Side-chain choices for a minibinder against an SDR oxidoreductase

The binder covers a largely nonpolar surface of helices, loops and a strand on its target, an SDR family NAD(P)-dependent oxidoreductase from Gammaproteobacteria. Every structure and binding effect described here is computed, not measured.

Target sequence: MPRYALITGASSGIGLALAEALARRGRALILVARQRDALESIAYELAQRFGVEVLCRTCDLSEPLQLSGLLHELEQGERQIDL

Starting binder, 74 residues: QPSPDPEPYDAEILALDEDTFRFRARSLRSGRVIDVRINLKDGRVDVSGSAPFDFELLRDKNGRNFILVARVRQ

Co-folded model of the target and the binder:
């Protein structure tokens, strides 16, 4: 079972830089950002460049209910999500 | 008119093991360097440099999974 790194703010800036650095180390990713289209474009690029699985989740982290929902989903899943 | 694009960074992972995640990020625009060290056991985050971000390590209730959240500093 692959270990997933979950990156917030992954569509640009420092989040994108971290996503790339982790993908280069062979880590499967879960990318989180507010904008689906940008996120999916980046996920496709990273998966092609580094041969890792990249999943996307949209979430507005400034919204407490959305953040709580994301954490609950991860808790119920079988994926190993660590850094 | 939309906000300016976020400042681009390049990042290097300096350490990643069961206890520590450490990385260094460099702004491709300004050359600003941010060195971040996260203790994966207790979630303590130490940031060096003049960073416009706050980082928080969030855990599920089982302590099995971690996520790193970067927030723009207010």
């Amino acid at each position: 079972m692959p270990r997933y790194a979950l990156i917030t703010g992954a569509s640009s800036g420092i989040g994108l830089a971290l996503a790339e650095a982790l993908a280069r180390r062979g880590r499967a990713l879960i990318l989180v950002a507010r904008q689906r289209d940008a996120l999916e474009s980046i996920a496709y690029e990273l998966a092609q460049r580094f041969g890792v699985e990249v999943l996307c989740r949209t979430c507005d982290l400034s919204e407490p209910l959305q953040l709580s929902g994301l954490l609950h989903e991860l808790e119920q899943g079988e994926r190993q999500i660590d850094l | 008119q939309p906000s300016p694009d976020p400042e681009p960074y390049d990042a290097e992972i300096l350490a990643l093991d069961e206890d520590t995640f450490r990385f260094r990020a460099r702004s491709l625009r300004s050359g600003r360097v941010i060195d971040v060290r996260i203790n994966l056991k207790d979630g303590r985050v130490d940031v060096s440099g003049s960073a416009p971000f706050d980082f928080e390590l969030l855990r599920d209730k089982n302590g099995r999974n971690f996520i790193l959240v970067a927030r723009v500093r207010q």

Each round makes substitutions in the binder and is compared with the parent sequence, the best design so far. Substitutions carry forward only where stated.

1. What is the predicted binding outcome of A25F+R71M? Result: No meaningful shift. The new ring extends contact from target Ile14 to Ala17 and Leu18, while methionine loses arginine's hydrogen bond to the backbone of target Leu61. The effects may cancel, or both may be small.

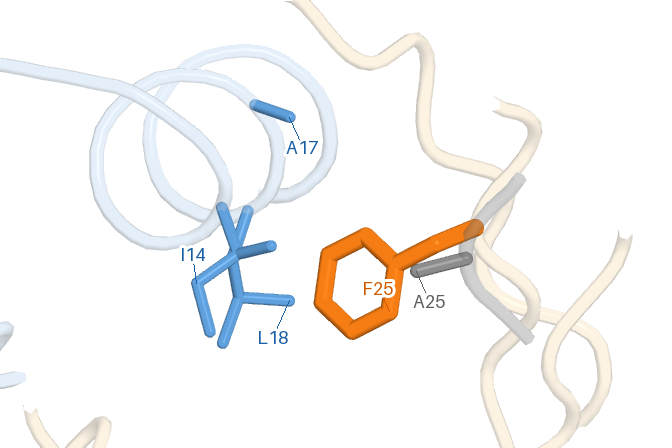
A25F beside target Ile14, Ala17 and Leu18, with the old side chain gray, the new one orange and target residues blue. In every panel, a dashed line is a polar contact in that particular model; a bond that most other predictions lack is treated as absent in the text.

2. Does A11Y+F23L+F53W strengthen predicted binding? Result: No, it gets far weaker. The original side chains rest against target Ala17, Leu18 and Ile14, respectively, and the variant cannot be placed reliably. Crowding along this helix or loss of the binder's Phe23 ring could be responsible.

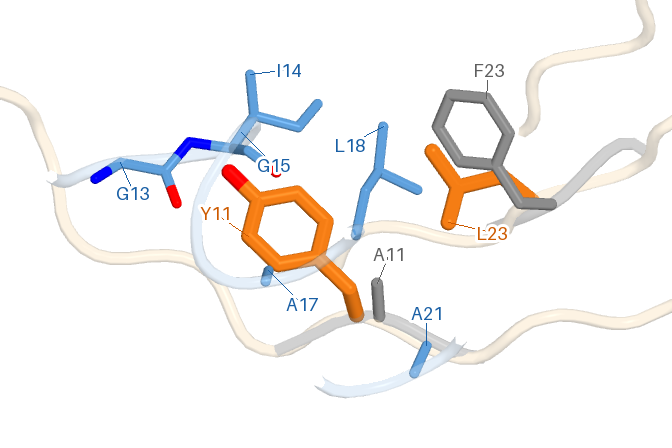
A11Y+F23L laid onto the parent's pose, near target Ile14, Ala17 and Leu18.

3. In what direction, if any, does Y9M+K61H move predicted binding? Result: It stays put. Methionine covers target Gly13 and Ile14 as tyrosine does, suggesting that a ring is optional here. Histidine gives up lysine's contact with target Glu75 at no evident cost.

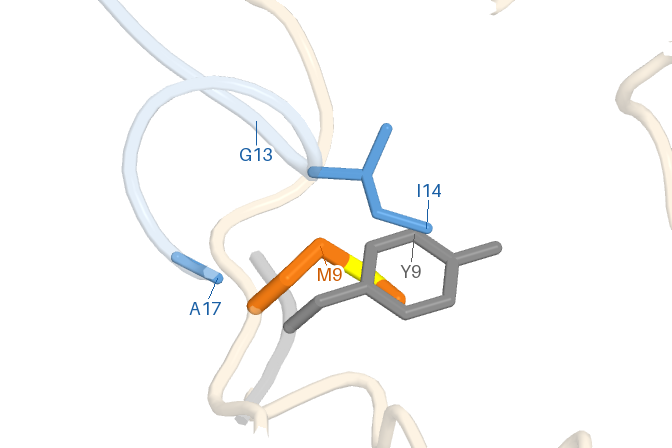
Y9M beside target Gly13, Ile14 and Ala17.

4. What does P6L+D60S do to computed binding? Result: A reduction. Leucine only grazes target Ser12, where proline sits snugly, and serine touches target Leu71 in place of Glu75. Binder Phe66 also loses its backbone hydrogen bond to target Ile81. Either loop change could be at fault.

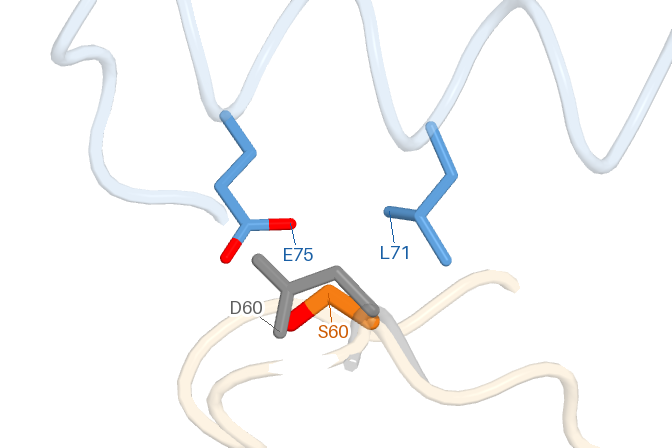
D60S with target Leu71 and Glu75.

5. Is F21L+A70G expected to strengthen binding? Result: No, it stays about the same. The smaller leucine still reaches target Leu83 but not Leu22. Glycine preserves the hydrogen bond to target Thr8, which comes from the binder's backbone and needs no side chain.

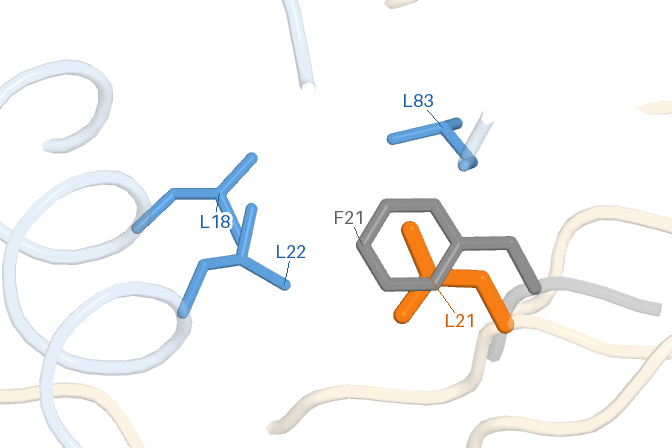
F21L among target Leu18, Leu22 and Leu83.

6. Which way, if any, does K61F+I67N move modelled binding? Result: Downward. Phenylalanine keeps the contact with target Glu75, but asparagine abandons isoleucine's contacts with target Leu6 and Leu71, and the binder shifts. A polar amide probably suits these leucines poorly.

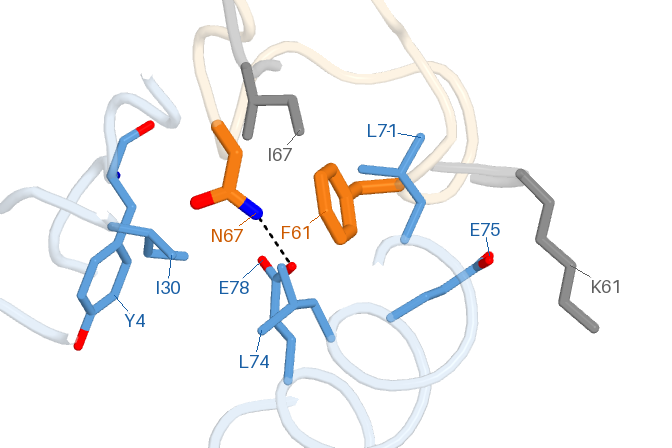
K61F+I67N near target Tyr4, Leu71 and Glu75, with the old binder laid onto the new pose.

7. What is the predicted outcome of E7M+F23E+R71M? Result: A large reduction in binding. No dependable pose emerges. Binder Glu7 hardly meets the target, and R71M is tolerated in round 1, so the likeliest cause is a charge replacing the ring against nonpolar target Leu18.

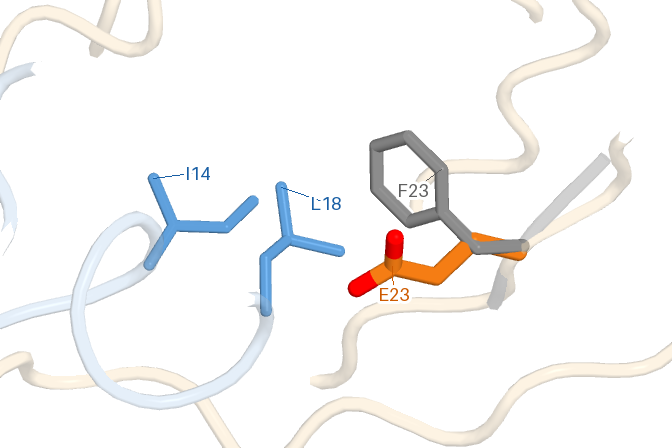
F23E laid onto the parent's pose, beside target Ile14 and Leu18.

8. Does F21Y+F23K strengthen computed binding? Result: No, it gets far weaker. The parent's phenylalanines cover target Leu18, Leu22 and Leu83; with a hydroxyl and a charge introduced, the binder's placement becomes uncertain. Loss of binder Phe23 again accompanies a steep drop, though it is not changed alone.

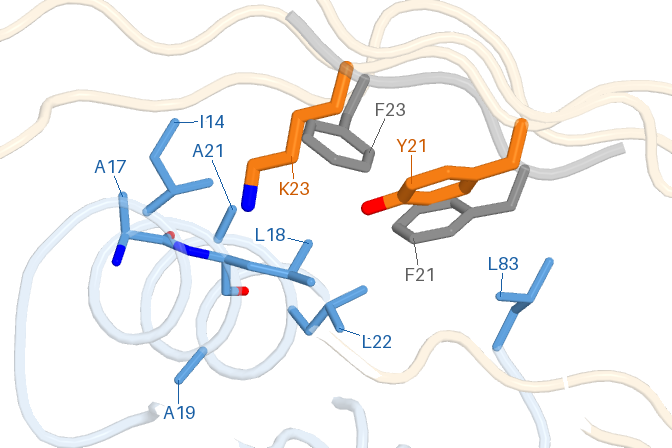
F21Y+F23K with target Leu18, Leu22 and Leu83.

9. In what direction, if any, does I13W+I67Y move predicted binding? Result: Downward. Tryptophan loses isoleucine's hold on target Ala21, Leu22 and Arg25, and binder Leu14 moves in instead. Tyrosine retains target Leu6 and Leu71 and adds Ile81, so the contacts point more toward a poor fit for bulky tryptophan.

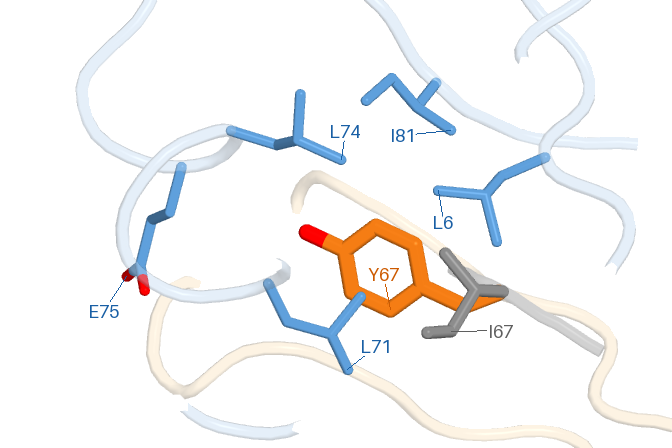
I67Y among target Leu6, Leu71 and Ile81.

10. What is the modelled binding outcome of F55Y+R71K? Result: No meaningful shift. Tyrosine only brushes target Ile14, and the shorter lysine loses the hydrogen bond to target Leu61. Neither original contact appears essential.

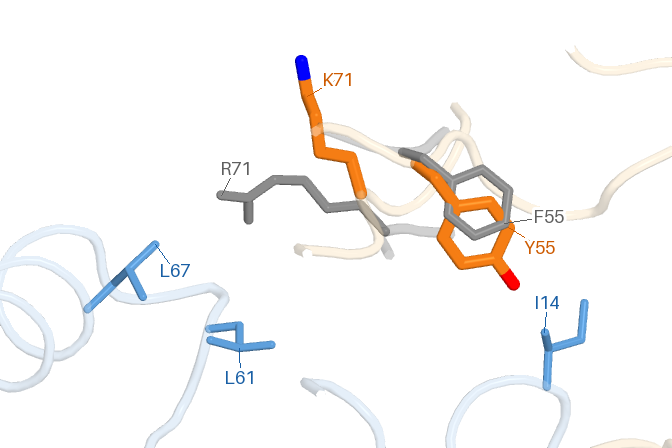
F55Y+R71K with target Ile14, Leu61 and Leu67.

11. Does A11V+V69D strengthen predicted binding? Result: Yes, it does. Where alanine touches only target Ala17, valine also reaches Leu18 and Ala21. Aspartate turns a glancing contact with target Thr8 into a hydrogen bond. Fuller nonpolar packing and a partner for threonine may both help. This variant becomes the parent sequence.

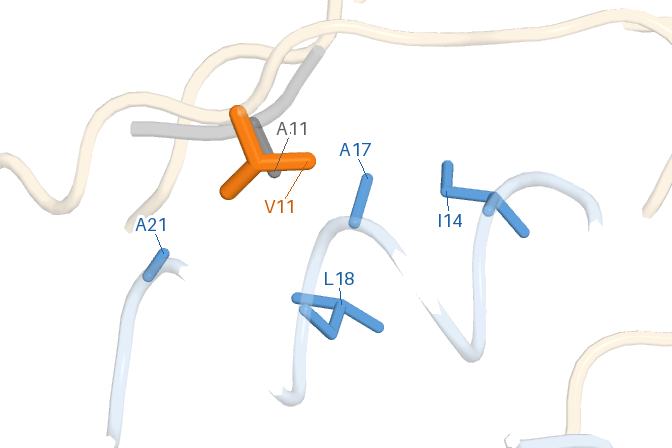
A11V beside target Ala17, Leu18 and Ala21.

12. Which way, if any, does D60G+R64F+A70M move computed binding? Result: Downward. Glycine removes a like charge near target Glu75 but also most of that contact. Phenylalanine, like the arginine it replaces, stays peripheral, while methionine gains target Gly9 and Ile14. These mixed changes do not clearly explain the drop.

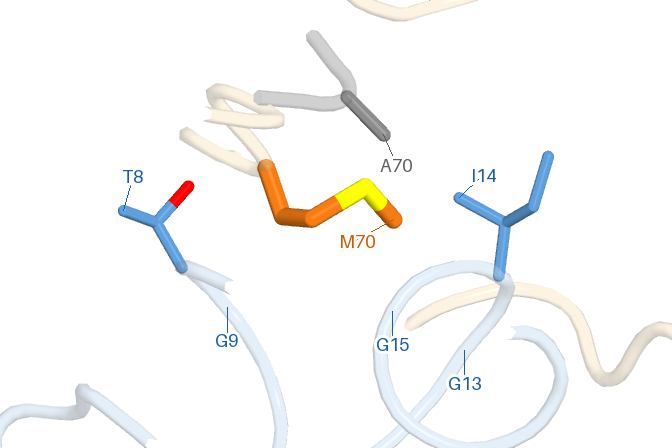
A70M near target Thr8, Gly9 and Ile14.

13. What does P6A+Y9L do to predicted binding? Result: No meaningful shift. Alanine lets go of target Ser12, and leucine maintains the packing on target Ile14. The proline contact seems dispensable, hinting that the drop in round 4 comes from the added leucine or from D60S.

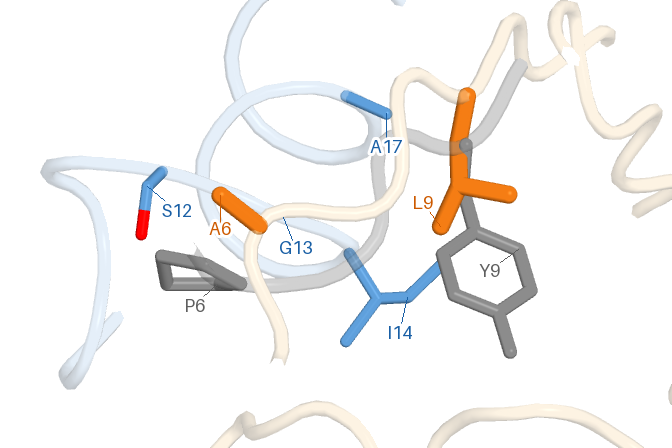
P6A+Y9L beside target Ser12, Gly13 and Ile14.

14. Is F21Y+I67M expected to strengthen binding? Result: No, it gets far weaker. Methionine retains target Leu6 and Thr8, but tyrosine keeps only target Leu83, losing Leu18, as does binder Phe55. A hydroxyl among leucines may be costly, consistent with round 8, although methionine cannot be cleared.

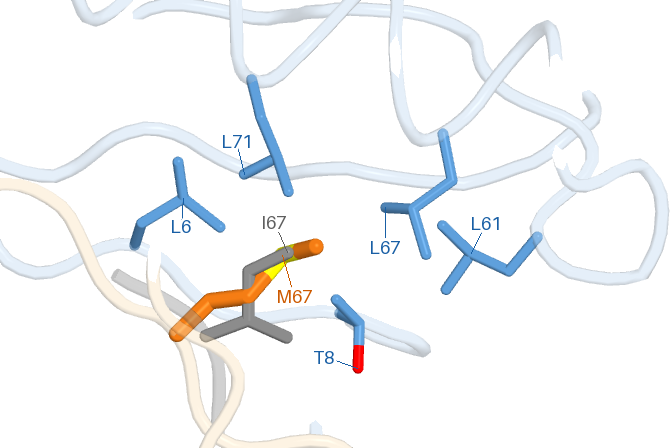
I67M with target Leu6, Thr8 and Leu71.

15. In what direction, if any, does I13D+L40T+K61A move modelled binding? Result: Downward. Aspartate loses target Ala21, Leu22 and Arg25, and threonine loses target Leu83. Binder position 61 is marginal before and after, so the loss of nonpolar packing is the likelier cause.

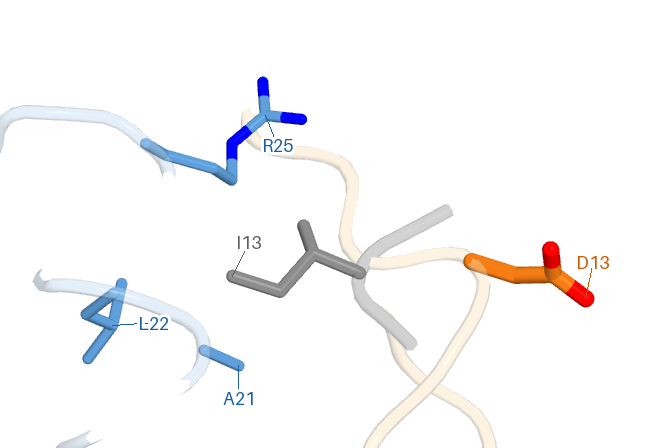
I13D near target Ala21, Leu22 and Arg25.

16. What is the computed binding outcome of Y9Q+F66Y? Result: No meaningful shift. Glutamine keeps target Ile14 and adds Gly13, another sign that binder position 9 is permissive. The new tyrosine stays on target Ile81 while releasing Leu74 and Glu75.

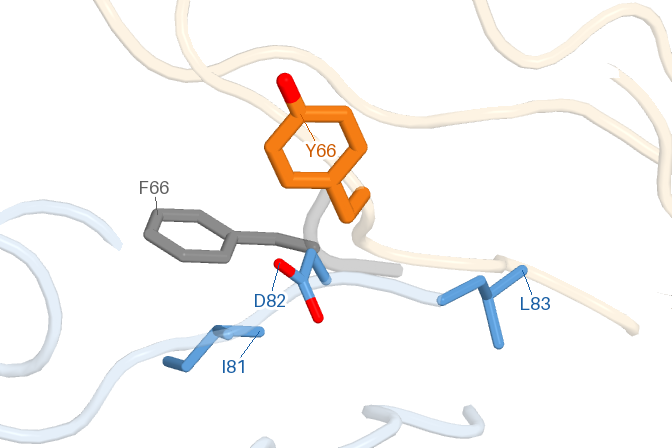
F66Y near target Ile81, Asp82 and Leu83, with the old binder laid onto the new pose.

17. Does F53Y+I67A strengthen predicted binding? Result: Yes, it does. Tyrosine keeps the ring against target Ile14 and adds a hydrogen bond to its backbone. Alanine loses target Thr8 but still meets Leu6, and binder Ala70 and Arg71 regain hydrogen bonds to target Thr8 and Leu61. The added hydroxyl may help, and the smaller side chain may let the binder's strand settle. Both substitutions join the parent sequence.

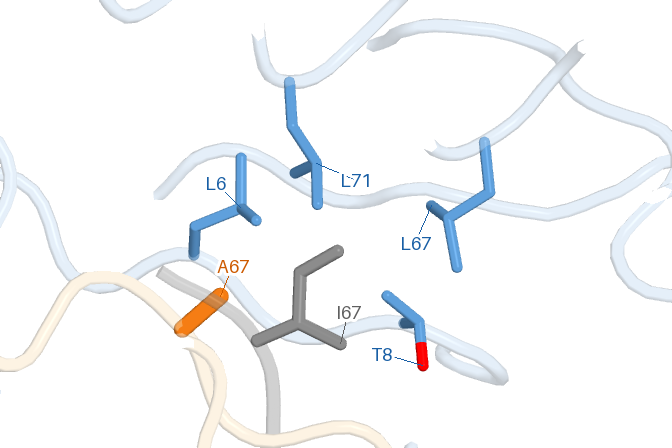
I67A with target Leu6, Thr8 and Leu71.

18. Which way, if any, does K61A+R71E move computed binding? Result: Downward. The substituted positions lose their packing and hydrogen bonds with target Glu75 and Leu61, respectively. Earlier parents tolerate lost contacts at both sites, so the shift toward negative charge, or losing both together, may matter.

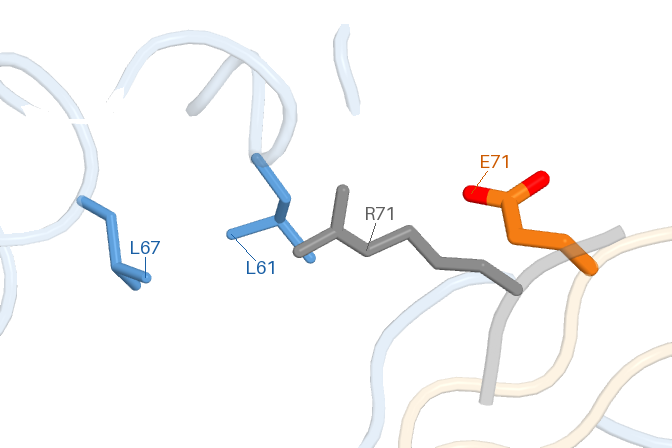
R71E beside target Leu61 and Leu67.

19. What is the predicted binding outcome of Q1G+N65V+F66P? Result: An improvement. Valine replaces a loosely engaged asparagine and covers target Leu74, Glu75 and Ile81, taking over much of phenylalanine's role, while proline rests on target Ile81 and Asp82. Binder position 1 makes no lasting contact either way, so this repacking is the probable source. All three substitutions are kept.

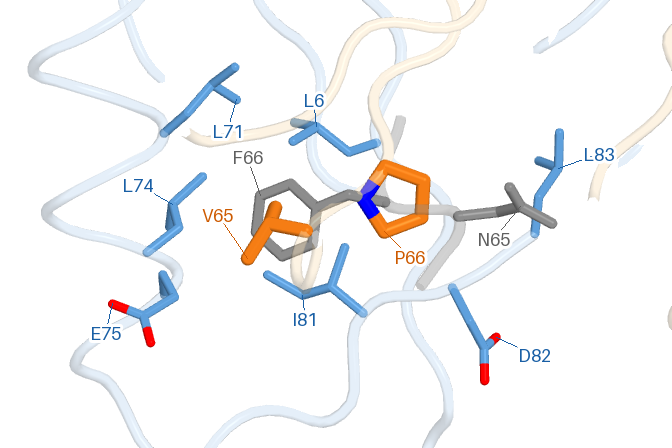
N65V+F66P among target Leu74, Glu75, Ile81 and Asp82.

The best design overall carries Q1G+A11V+F53Y+N65V+F66P+I67A+V69D. It is predicted to bind far better than the starting binder, and its interface is modelled with confidence.

Final sequence: GPSPDPEPYDVEILALDEDTFRFRARSLRSGRVIDVRINLKDGRVDVSGSAPYDFELLRDKNGRVPALDARVRQ

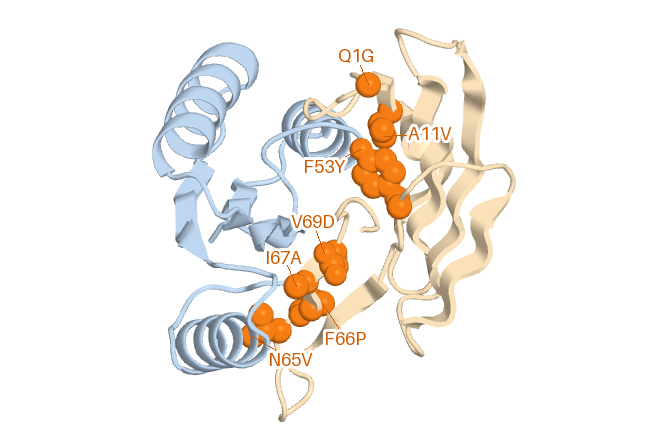
The final complex, with the target pale blue, the binder pale orange and side chains that differ from the start as orange spheres.

The predictions favor nonpolar cover for the target helix running from Ile14 to Arg25. In the binder, that means compact, branched Val11 and Ile13, the ring of Phe23, and phenylalanine or leucine at 21. They also favor polar groups that have a partner: binder Tyr53 with the backbone of target Ile14, and binder Asp69 with target Thr8. A small Ala67 suits the binder strand whose backbone pairs with target Leu6 and Thr8, while binder Val65 and Pro66 suit the patch around target Ile81. Binder position 9 accepts varied side chains.

Because the substitutions come in groups, these individual preferences are inferences. With that caution, the predictions argue against replacing binder Phe23 or Asp60, and against tyrosine at 21, tryptophan or aspartate at 13, asparagine or a longer side chain at 67, and glutamate at 71.